The target was an SRPBCC domain-containing protein from Alphaproteobacteria.

Target sequence: MATTKAEQAFDTVTVSEVIPAPVAAVWRAWTLPEEKMTWWGRSENLKLVLCEMDVRVGGRYRYGMAADGDTEVSEAAHGCYRVVEEEKRLVYTWSWGGEEPSVRDTLVTVIFERVDANATRVTVTHERQPTKRVATIHTEGWTHMLADLVLHVENGPGEH

Starting binder sequence: QISPEILELIDELIELAREVGTPKAKVIARILEKYKNNPNYKFNPMHDFFFFESVLKKKLKKQQ

Predicted starting complex, target first:
């Protein structure tokens, strides 16, 4: 008997967007720290102030966020890369928070699919959601993040 | 557009902030109300909700 759809509905989030840029540019926006610093996780309340990424299988990453007006990291996303297929697929673990993480060892898969020379479909599948509440937050969060990526590439991809 | 589920989370956090009642909690409530009333306000659900909830819960715990 197959697993019911109800189990998949709350523990897995899937969000997709067509980014108006070539696959290579979208890959760089996701994997180069200096580029990620321009679009990832920006808000009026928290800013990305540290971006460490060792983009290889077994490598670790940390996205350090600081409250507005601060330079010290208040909260961080962090994890470990499980799959790195250049310009095609990333799989990495995802935790949020320090000593008492709010989200622990979830799993993110990012698929990069060429639509045409100047458009890439990015699909994010975020598994192991601990609750429906967290899954709802991540659905909204990834939707915002991919919209920010669209704005990033439209405003000057690759040069920044 | 903010989904009904996210609006419910916003309302829950505003209520928690009101219960906490400190100056920082009042700022958090204003930020959440600003986002609720203006979806173009730069608010990022990926991390802002978890951060605000953590701050409010720590403040409430200190009052007890």
């Amino acid at each position: 008997m197959a697993t019911t759809k109800a189990e998949q509905a709350f523990d897995t989030v899937t969000v997709s967007e067509v980014i108006p840029a070539p696959v290579a540019a979208v890959w760089r926006a996701w994997t180069l720290p200096e580029e990620k610093m321009t679009w990832w996780g920006r808000s009026e309340n928290l800013k990305l102030v540290l971006c460490e990424m060792d983009v290889r299988v077994g490598g670790r990453y940390r996205y350090g966020m600081a409250a507005d007006g601060d330079t010290e990291v208040s909260e961080a996303a962090h994890g470990c890369y499980r799959v790195v297929e250049e310009e095609k697929r990333l799989v990495y673990t995802w935790s949020w928070g320090g000593e008492e993480p709010s989200v622990r060892d979830t799993l993110v898969t990012v698929i990069f699919e060429r639509v045409d020379a100047n458009a890439t479909r990015v699909t994010v599948t975020h598994e192991r959601q601990p609750t429906k509440r967290v899954a709802t937050i991540h659905t909204e969060g990834w939707t915002h993040m991919l919209a920010d990526l669209v704005l990033h590439v439209e405003n000057g991809p690759g040069e920044h | 557009q903010i989904s009904p589920e996210i609006l419910e989370l916003i309302d829950e956090l505003i209520e928690l902030a009101r219960e906490v009642g400190t100056p920082k909690a009042k700022v958090i409530a204003r930020i959440l109300e600003k986002y609720k009333n203006n979806p173009n306000y730069k608010f990022n659900p990926m991390h802002d909700f978890f951060f605000f909830e953590s701050v409010l819960k720590k403040k409430l715990k200190k009052q007890q």

All structures and binding outcomes here are computed predictions, and none was checked by experiment.

## Candidate 1: L9E+H47Y

A first look at L9E+H47Y predicted weaker binding than for the starting sequence. In the binder's first helix, Leu9 had rested against target Arg133 and Ile137. Glutamate formed a salt bridge with Arg133 but left Ile137, and binder Glu12 lost its own bridge to that arginine. In the third helix, Tyr47 traded histidine's hydrogen bond to the target Gly41 backbone for one to Trp40, and reached Trp94 and Met145. Either replacement could have caused the decline.

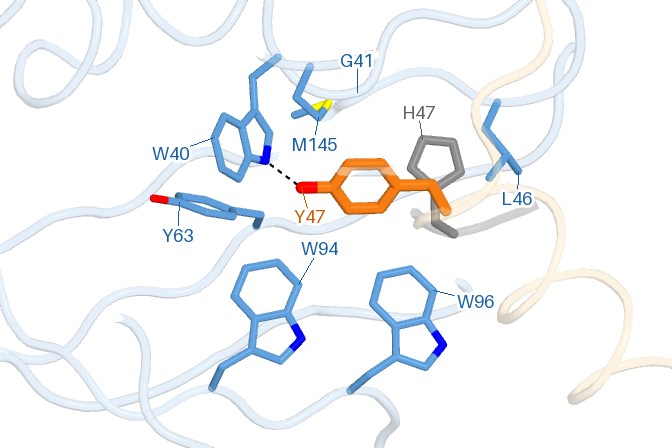
H47Y is shown with target Trp40, Gly41, Trp94 and Trp96, with the old side chain gray, the new one orange and target residues blue. Only one of the repeated predictions is pictured each time, with dashes for its possible hydrogen bonds; the text counts only contacts that most of the models share.

## Candidate 2: L9Q

With L9Q, predicted binding came out weaker than for the parent sequence, the best design so far. Glutamine kept the contact with target Arg133 but, like glutamate, lost Ile137. This lone replacement suggested that position 9 needed a nonpolar side chain to cover the isoleucine.

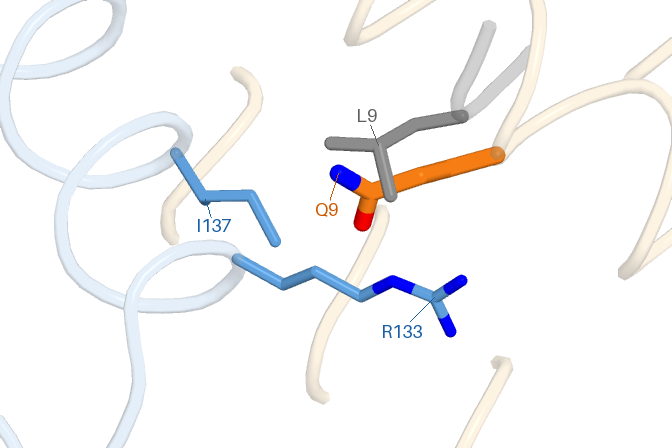
L9Q is shown with target Arg133 and Ile137.

## Candidate 3: I6V+H47F

Carrying I6V+H47F, the binder formed a stronger modelled interaction than the parent sequence, and both replacements were kept. In the first helix, the shorter Val6 still touched target Glu140 but no longer Thr136. Phe47 gave up histidine's hydrogen bond and its contact with target Leu46, kept Gly41, Met65 and Trp96, and added Trp40, Trp94 and Met145. A nonpolar ring plausibly suited this pocket of tryptophans and methionines, although its effect was not tested alone.

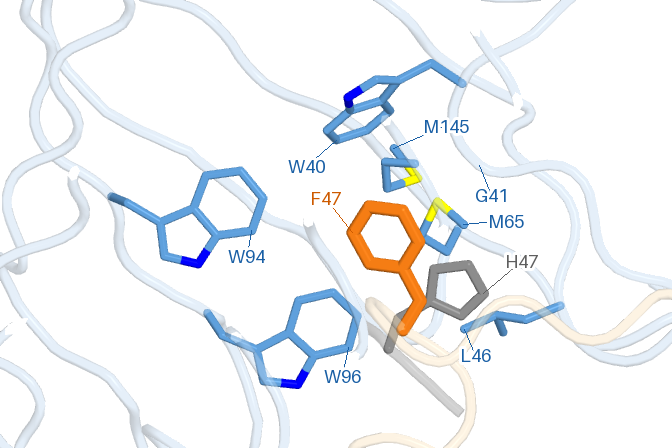
H47F is shown with target Trp40, Met65, Trp94, Trp96 and Met145.

## Candidate 4: F51M

F51M appeared to hurt predicted binding badly. Phe51, in the third helix, had lain across target strand residues Leu46, Ala67 and Glu75. Methionine held on to Leu46 but otherwise shifted to Ser74 and Trp96, while binder Phe47 lost target Trp94. Both side chains are hydrophobic, so the broad, rigid shape of the ring was probably what mattered.

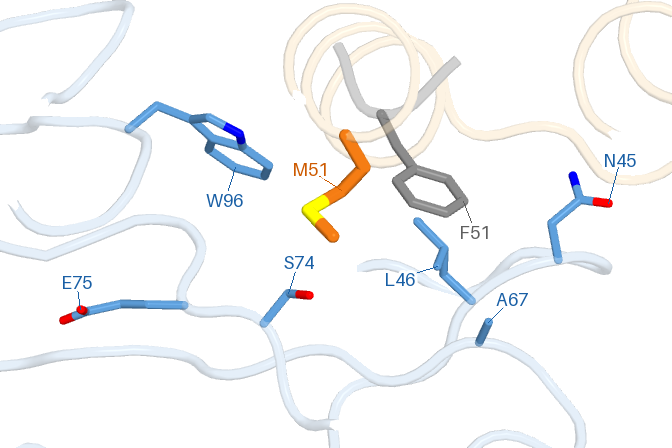
F51M is shown with target Leu46, Ala67, Ser74, Glu75 and Trp96.

## Candidate 5: L16F+V27E+K42V

With L16F+V27E+K42V, computed binding came out stronger, and this candidate became the parent sequence. Positions 16 and 27, in the first and second helices, had no steady target contact before or after. In the binder's loop, Lys42 had touched only target Glu44. Valine also met Arg42 and Ser43 and restored a backbone-to-backbone hydrogen bond with Glu44, while binder Tyr41 regained a hydrogen bond to target Asn45. Valine favors an extended backbone, which may have helped the loops pair, but the other replacements could also have contributed.

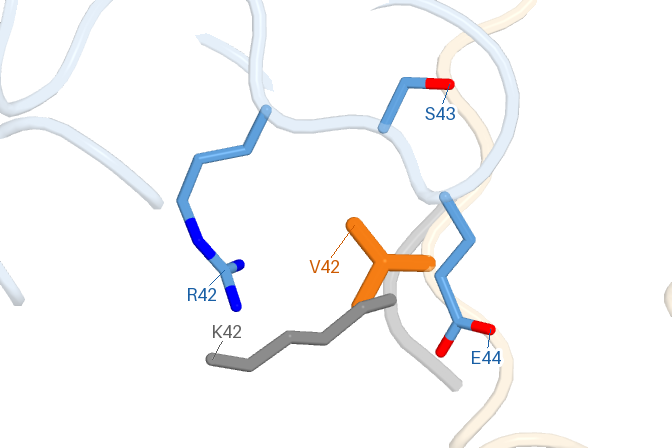
K42V is shown with target Arg42, Ser43 and Glu44.

## Candidate 6: M46Y

Carrying M46Y, the binder was predicted to interact far more weakly than the parent sequence. Met46, in the third helix, had fitted among target Trp94, His138, Gly141 and Trp142. Tyrosine hydrogen-bonded to Trp94 and reached Met145 but lost Trp142, and binder Phe50 and Phe51 both shed contacts. The stiff ring probably fitted poorly where a flexible chain could adapt, at a cost the new hydrogen bond did not repay.

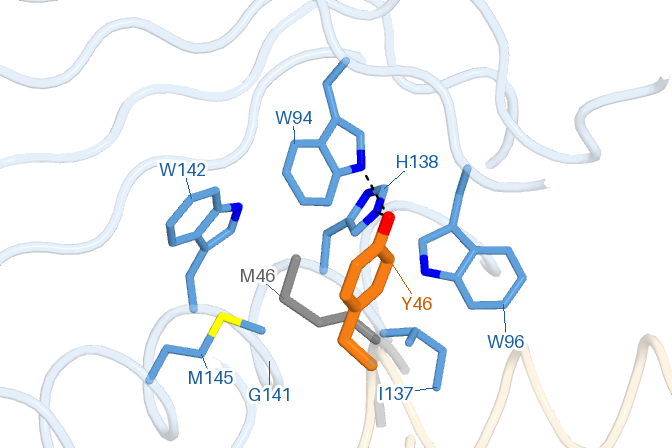
M46Y is shown with target Trp94, His138, Gly141, Trp142 and Met145.

## Candidate 7: F52L

F52L seemed to reduce predicted binding. Phe52, in the third helix, had leaned on target Asn45, whereas leucine found no steady partner. Binder Tyr41 also stopped packing against Asn45. The larger ring may have helped hold this edge of the interface together.

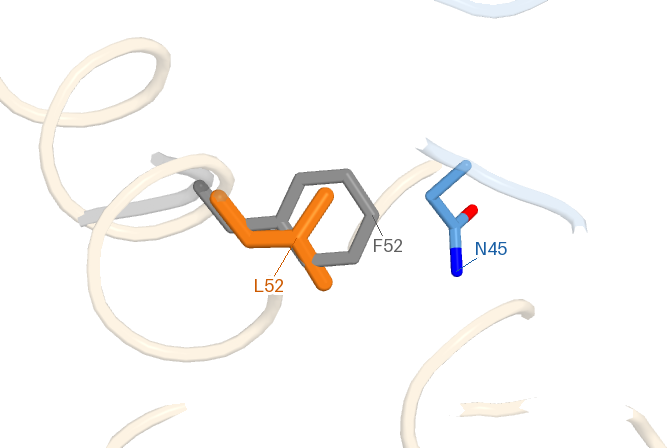
F52L is shown with target Asn45.

## Candidate 8: M46A

With M46A, modelled binding came out below that of the parent sequence. Alanine only grazed target Ile137, His138, Gly141 and Met145, and fell short of Trp94 and Trp142. It probably left empty the space that methionine had filled. The penalty was smaller than for tyrosine, suggesting that underfilling this pocket was less disruptive than forcing a ring into it.

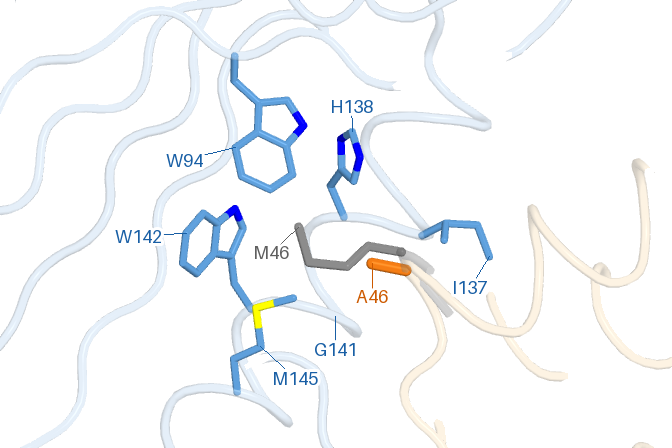
M46A is shown with target Trp94, His138, Gly141 and Trp142.

## Candidate 9: Y35N+N40R

Carrying Y35N+N40R, the binder made a weaker predicted interaction than the parent sequence. Tyr35, in the second helix, had just brushed target His144, and asparagine made no steady contact. Neither did loop position 40, before or after. Elsewhere, binder Glu5 came close to the like-charged target Glu140, and binder Leu9, Phe50 and Phe51 lost some packing. The effect may have been indirect, since the replaced residues' own contacts explained little.

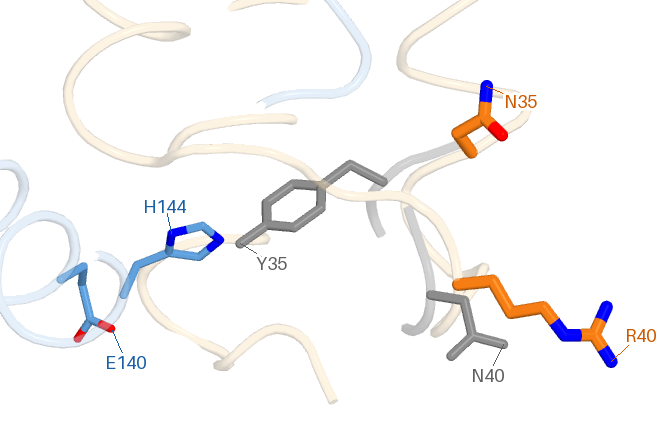
Y35N+N40R is shown with target Glu140 and His144.

## Candidate 10: L9N+F49Q

L9N+F49Q looked very damaging to predicted binding, and no reliable bound arrangement emerged. Binder Leu9 and third-helix Phe49 had both covered target Arg133 and Ile137, with Leu9 also touching Thr136. Making both polar presumably stripped the hydrophobic cover from Ile137. That agreed with the earlier results at position 9, but left the share due to F49Q unknown.

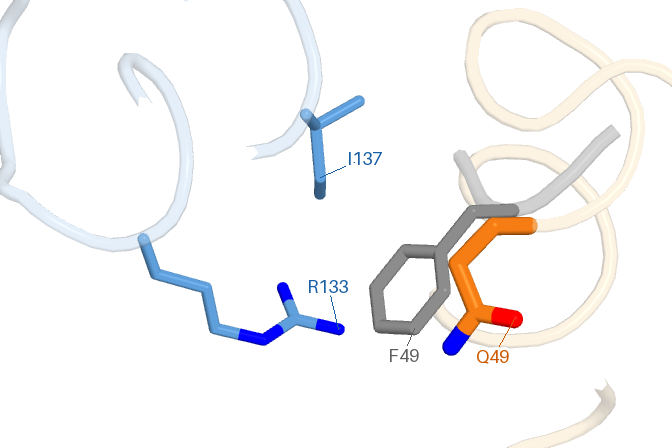
F49Q is shown with target Arg133 and Ile137.

## Candidate 11: P45K+F51N

With P45K+F51N, predicted binding came out far weaker than for the parent sequence, and the binder could not be placed with confidence. Pro45 had sat against target Glu140 at the start of the third helix, a place that suits proline's constrained backbone. Phe51 had covered target Leu46, Ala67, Ser74 and Glu75. A small, polar asparagine was unlikely to substitute for that ring, although lysine may also have done harm.

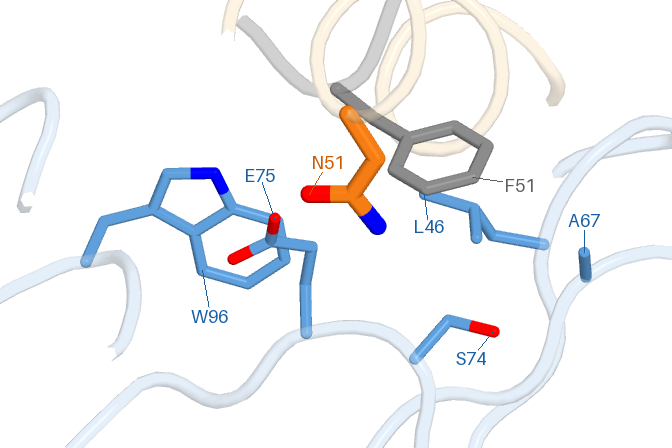
F51N is laid onto the parent sequence's pose, with target Leu46, Ala67, Ser74 and Glu75.

## Candidate 12: Y41F+P45S+F47Y

Carrying Y41F+P45S+F47Y, the binder formed a much weaker computed interaction than the parent sequence. Without its hydroxyl, loop residue 41 lost the hydrogen bond to target Asn45 and its packing on Glu44 and Asn45. Ser45 lost proline's contact with target Glu140. Tyr47 kept target Trp96 and Met145 but left Trp40, Gly41, Met65 and Trp94. Tyrosine had entered that pocket more fully in candidate 1, so its hydroxyl alone could not be blamed.

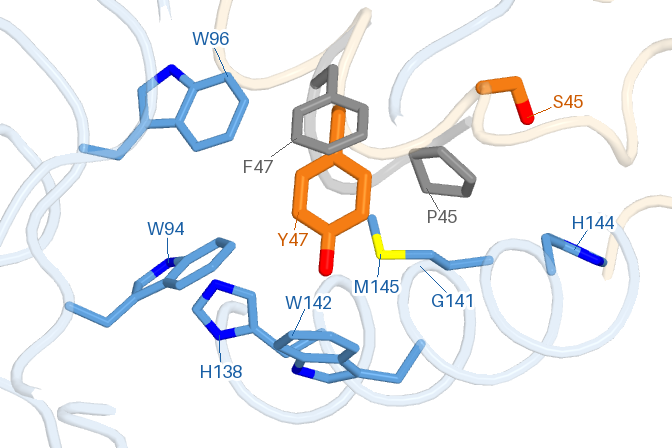
P45S+F47Y is shown with target Trp94, Trp96, Gly141 and Met145.

## Candidate 13: F50W

F50W appeared to cut predicted binding sharply. Phe50, in the third helix, had nestled among target Trp96, Ser102, Val103, Val134, Ile137 and His138. Tryptophan lost Ser102 and His138, and binder Phe47 came away from target Trp94 and Trp96. The larger ring was probably too bulky to seat properly, and so disturbed its neighbor too.

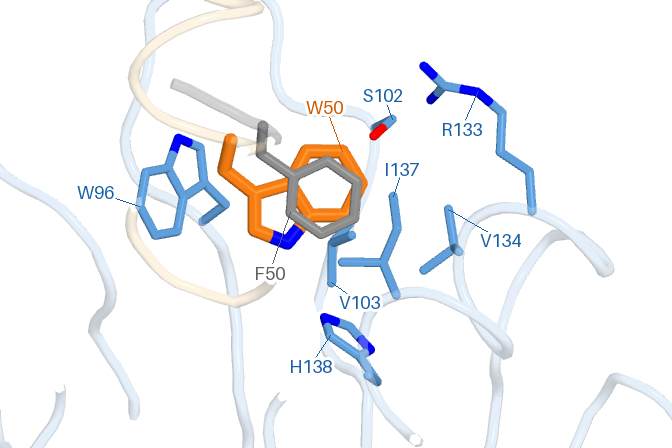
F50W is shown with target Trp96, Ser102, Val103, Val134, Ile137 and His138.

## Candidate 14: M46D+F49Y

With M46D+F49Y, modelled binding fell far below that of the parent sequence, leaving no trustworthy pose. Aspartate put a short, charged side chain where Met46 had met target Trp94 and Trp142, and burying a charge there would be costly. Tyrosine added a hydroxyl to the ring that had covered target Arg133 and Ile137. Given the sensitivity of position 46, aspartate was the likelier cause, though it was not isolated.

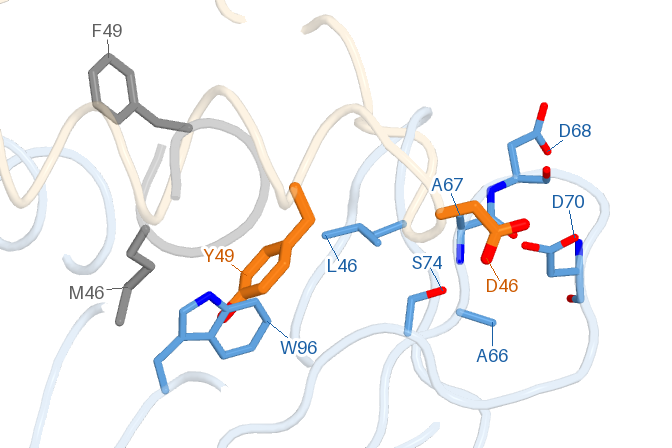
M46D+F49Y is laid onto the parent sequence's pose, with target Leu46, Ala67, Ser74 and Trp96.

## Candidate 15: V42K+E53A

Carrying V42K+E53A, the binder was expected to interact far more weakly than the parent sequence. Lys42 lost target Arg42 but kept the backbone hydrogen bond with Glu44 and formed a salt bridge with Asp148. That backbone pairing therefore did not require valine. In the third helix, Ala53 gave up glutamate's salt bridge to target Arg133, although binder Glu12 gained one. Binder Phe47 also lost target Trp94 and Trp96. The new salt bridges evidently did not offset the losses, which could not be assigned to either replacement.

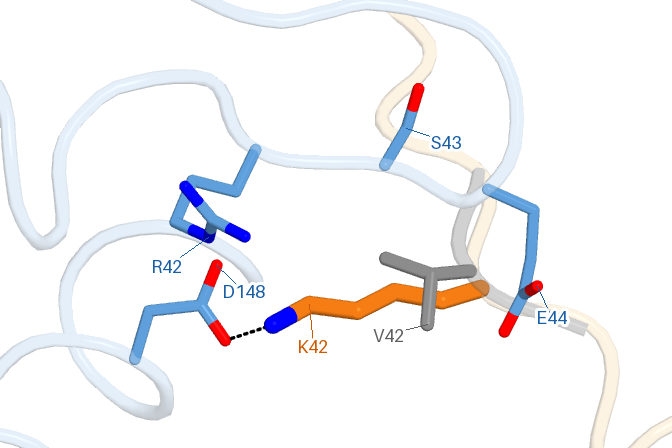
V42K is shown with target Arg42, Ser43, Glu44 and Asp148.

## Candidate 16: V6F

V6F seemed to help predicted binding and was carried into the new parent sequence. Val6 had touched only target Glu140, while phenylalanine also reached Ile137, joining binder Leu9 and Phe49 around it. Binder Ser3 gained a hydrogen bond to target Glu140, and binder Pro45 settled against target Gly141. The gain was attributable to this single replacement, probably because the ring covered more of the target helix's nonpolar surface.

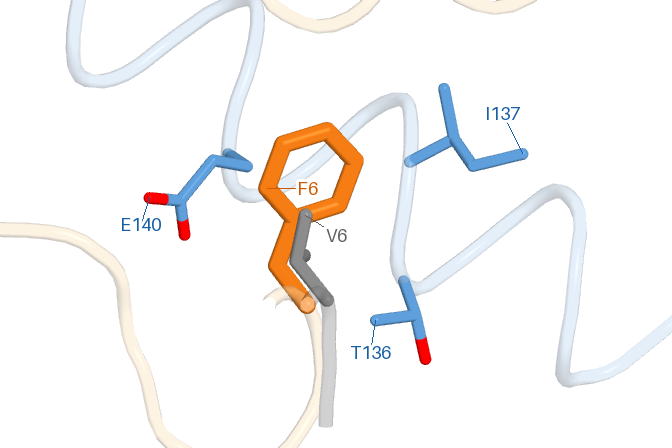
V6F is shown with target Thr136, Ile137 and Glu140.

## Candidate 17: F43H+F49Q

With F43H+F49Q, computed binding came out far weaker than for the parent sequence, and the binder shifted on the target. Loop position 43 made only glancing contacts with either side chain, including one with target His144. Gln49 merely skimmed target Arg133 and Ile137, where phenylalanine had packed, and binder Phe6 lost target Ile137 and Glu140. This again pointed to a need for hydrophobic cover on Ile137, though His43 might also have altered the loop.

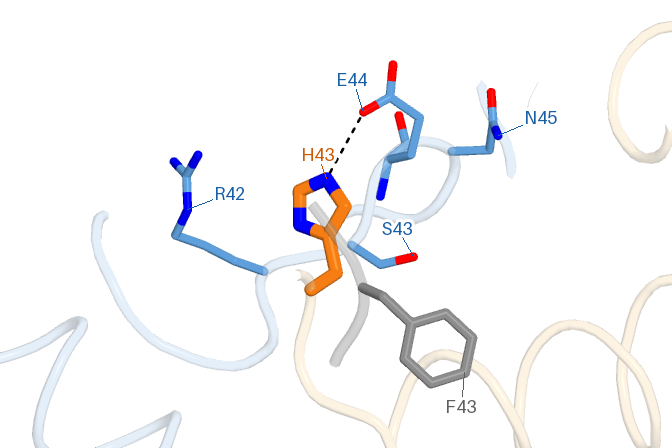
F43H is shown with target Arg42, Ser43, Glu44 and Asn45.

## Candidate 18: Q1G+V55T

Carrying Q1G+V55T, the binder roughly matched the parent sequence in predicted binding, and neither replacement was kept. The N-terminal residue hardly touched target Glu140 as glutamine or glycine. Position 55, in the third helix, had no steady target contact in either form, so there was probably little to gain or lose.

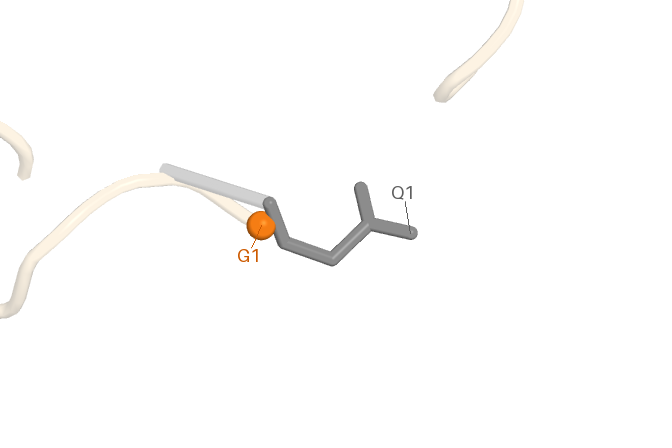
Q1G is shown, with no target residue near enough to be drawn.

## Candidate 19: K61E

K61E looked about neutral for predicted binding, and the parent sequence stayed unchanged. Lys61, late in the third helix, had formed a salt bridge with target Glu100, and glutamate made no steady contact. Such peripheral charge pairs often contribute little, because water can satisfy both partners.

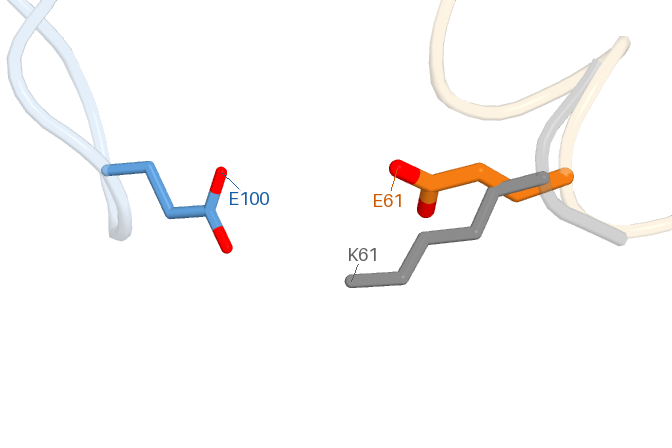
K61E is shown with target Glu100.

## What the predictions favored

The best design was candidate 16, which differed from the start by I6F+L16F+V27E+K42V+H47F. It had a confidently modelled interface and was predicted to bind far better than the starting sequence.

Final binder sequence: QISPEFLELIDELIEFAREVGTPKAKEIARILEKYKNNPNYVFNPMFDFFFFESVLKKKLKKQQ

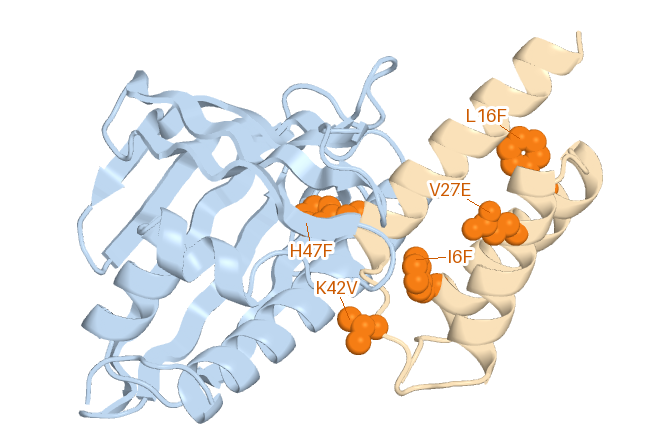
The final complex is shown with the target pale blue, the binder pale orange and the side chains that differ from the start as orange spheres.

The predictions favored a closely fitted hydrophobic core on the binder's third helix. Position 46 did best with flexible methionine reaching target Trp94 and Trp142. Phenylalanine suited position 47 among the target's tryptophans, position 50 between Trp96 and His138, and position 51 over Leu46 and Ala67. Beside this core, binder Phe6, Leu9 and Phe49 gave target Ile137 nonpolar cover.

Around the rim, the favored design paired the backbone of binder Val42 with target Glu44 and rested Pro45 on the target helix. Binder Tyr41 and Asp48 hydrogen-bonded to target Asn45, Phe52 packed against it, and Glu53 paired with target Arg133. Of these rim positions, only 52 was tested alone, and it preferred phenylalanine to leucine.

The predictions argued against polar residues facing target Ile137, against tyrosine, alanine or probably a charge at binder position 46, against a larger ring at 50, and against removing the ring at 51. Added hydrogen bonds and salt bridges did not rescue candidates that lost core packing, so this target appeared above all to want nonpolar side chains of the right size and shape.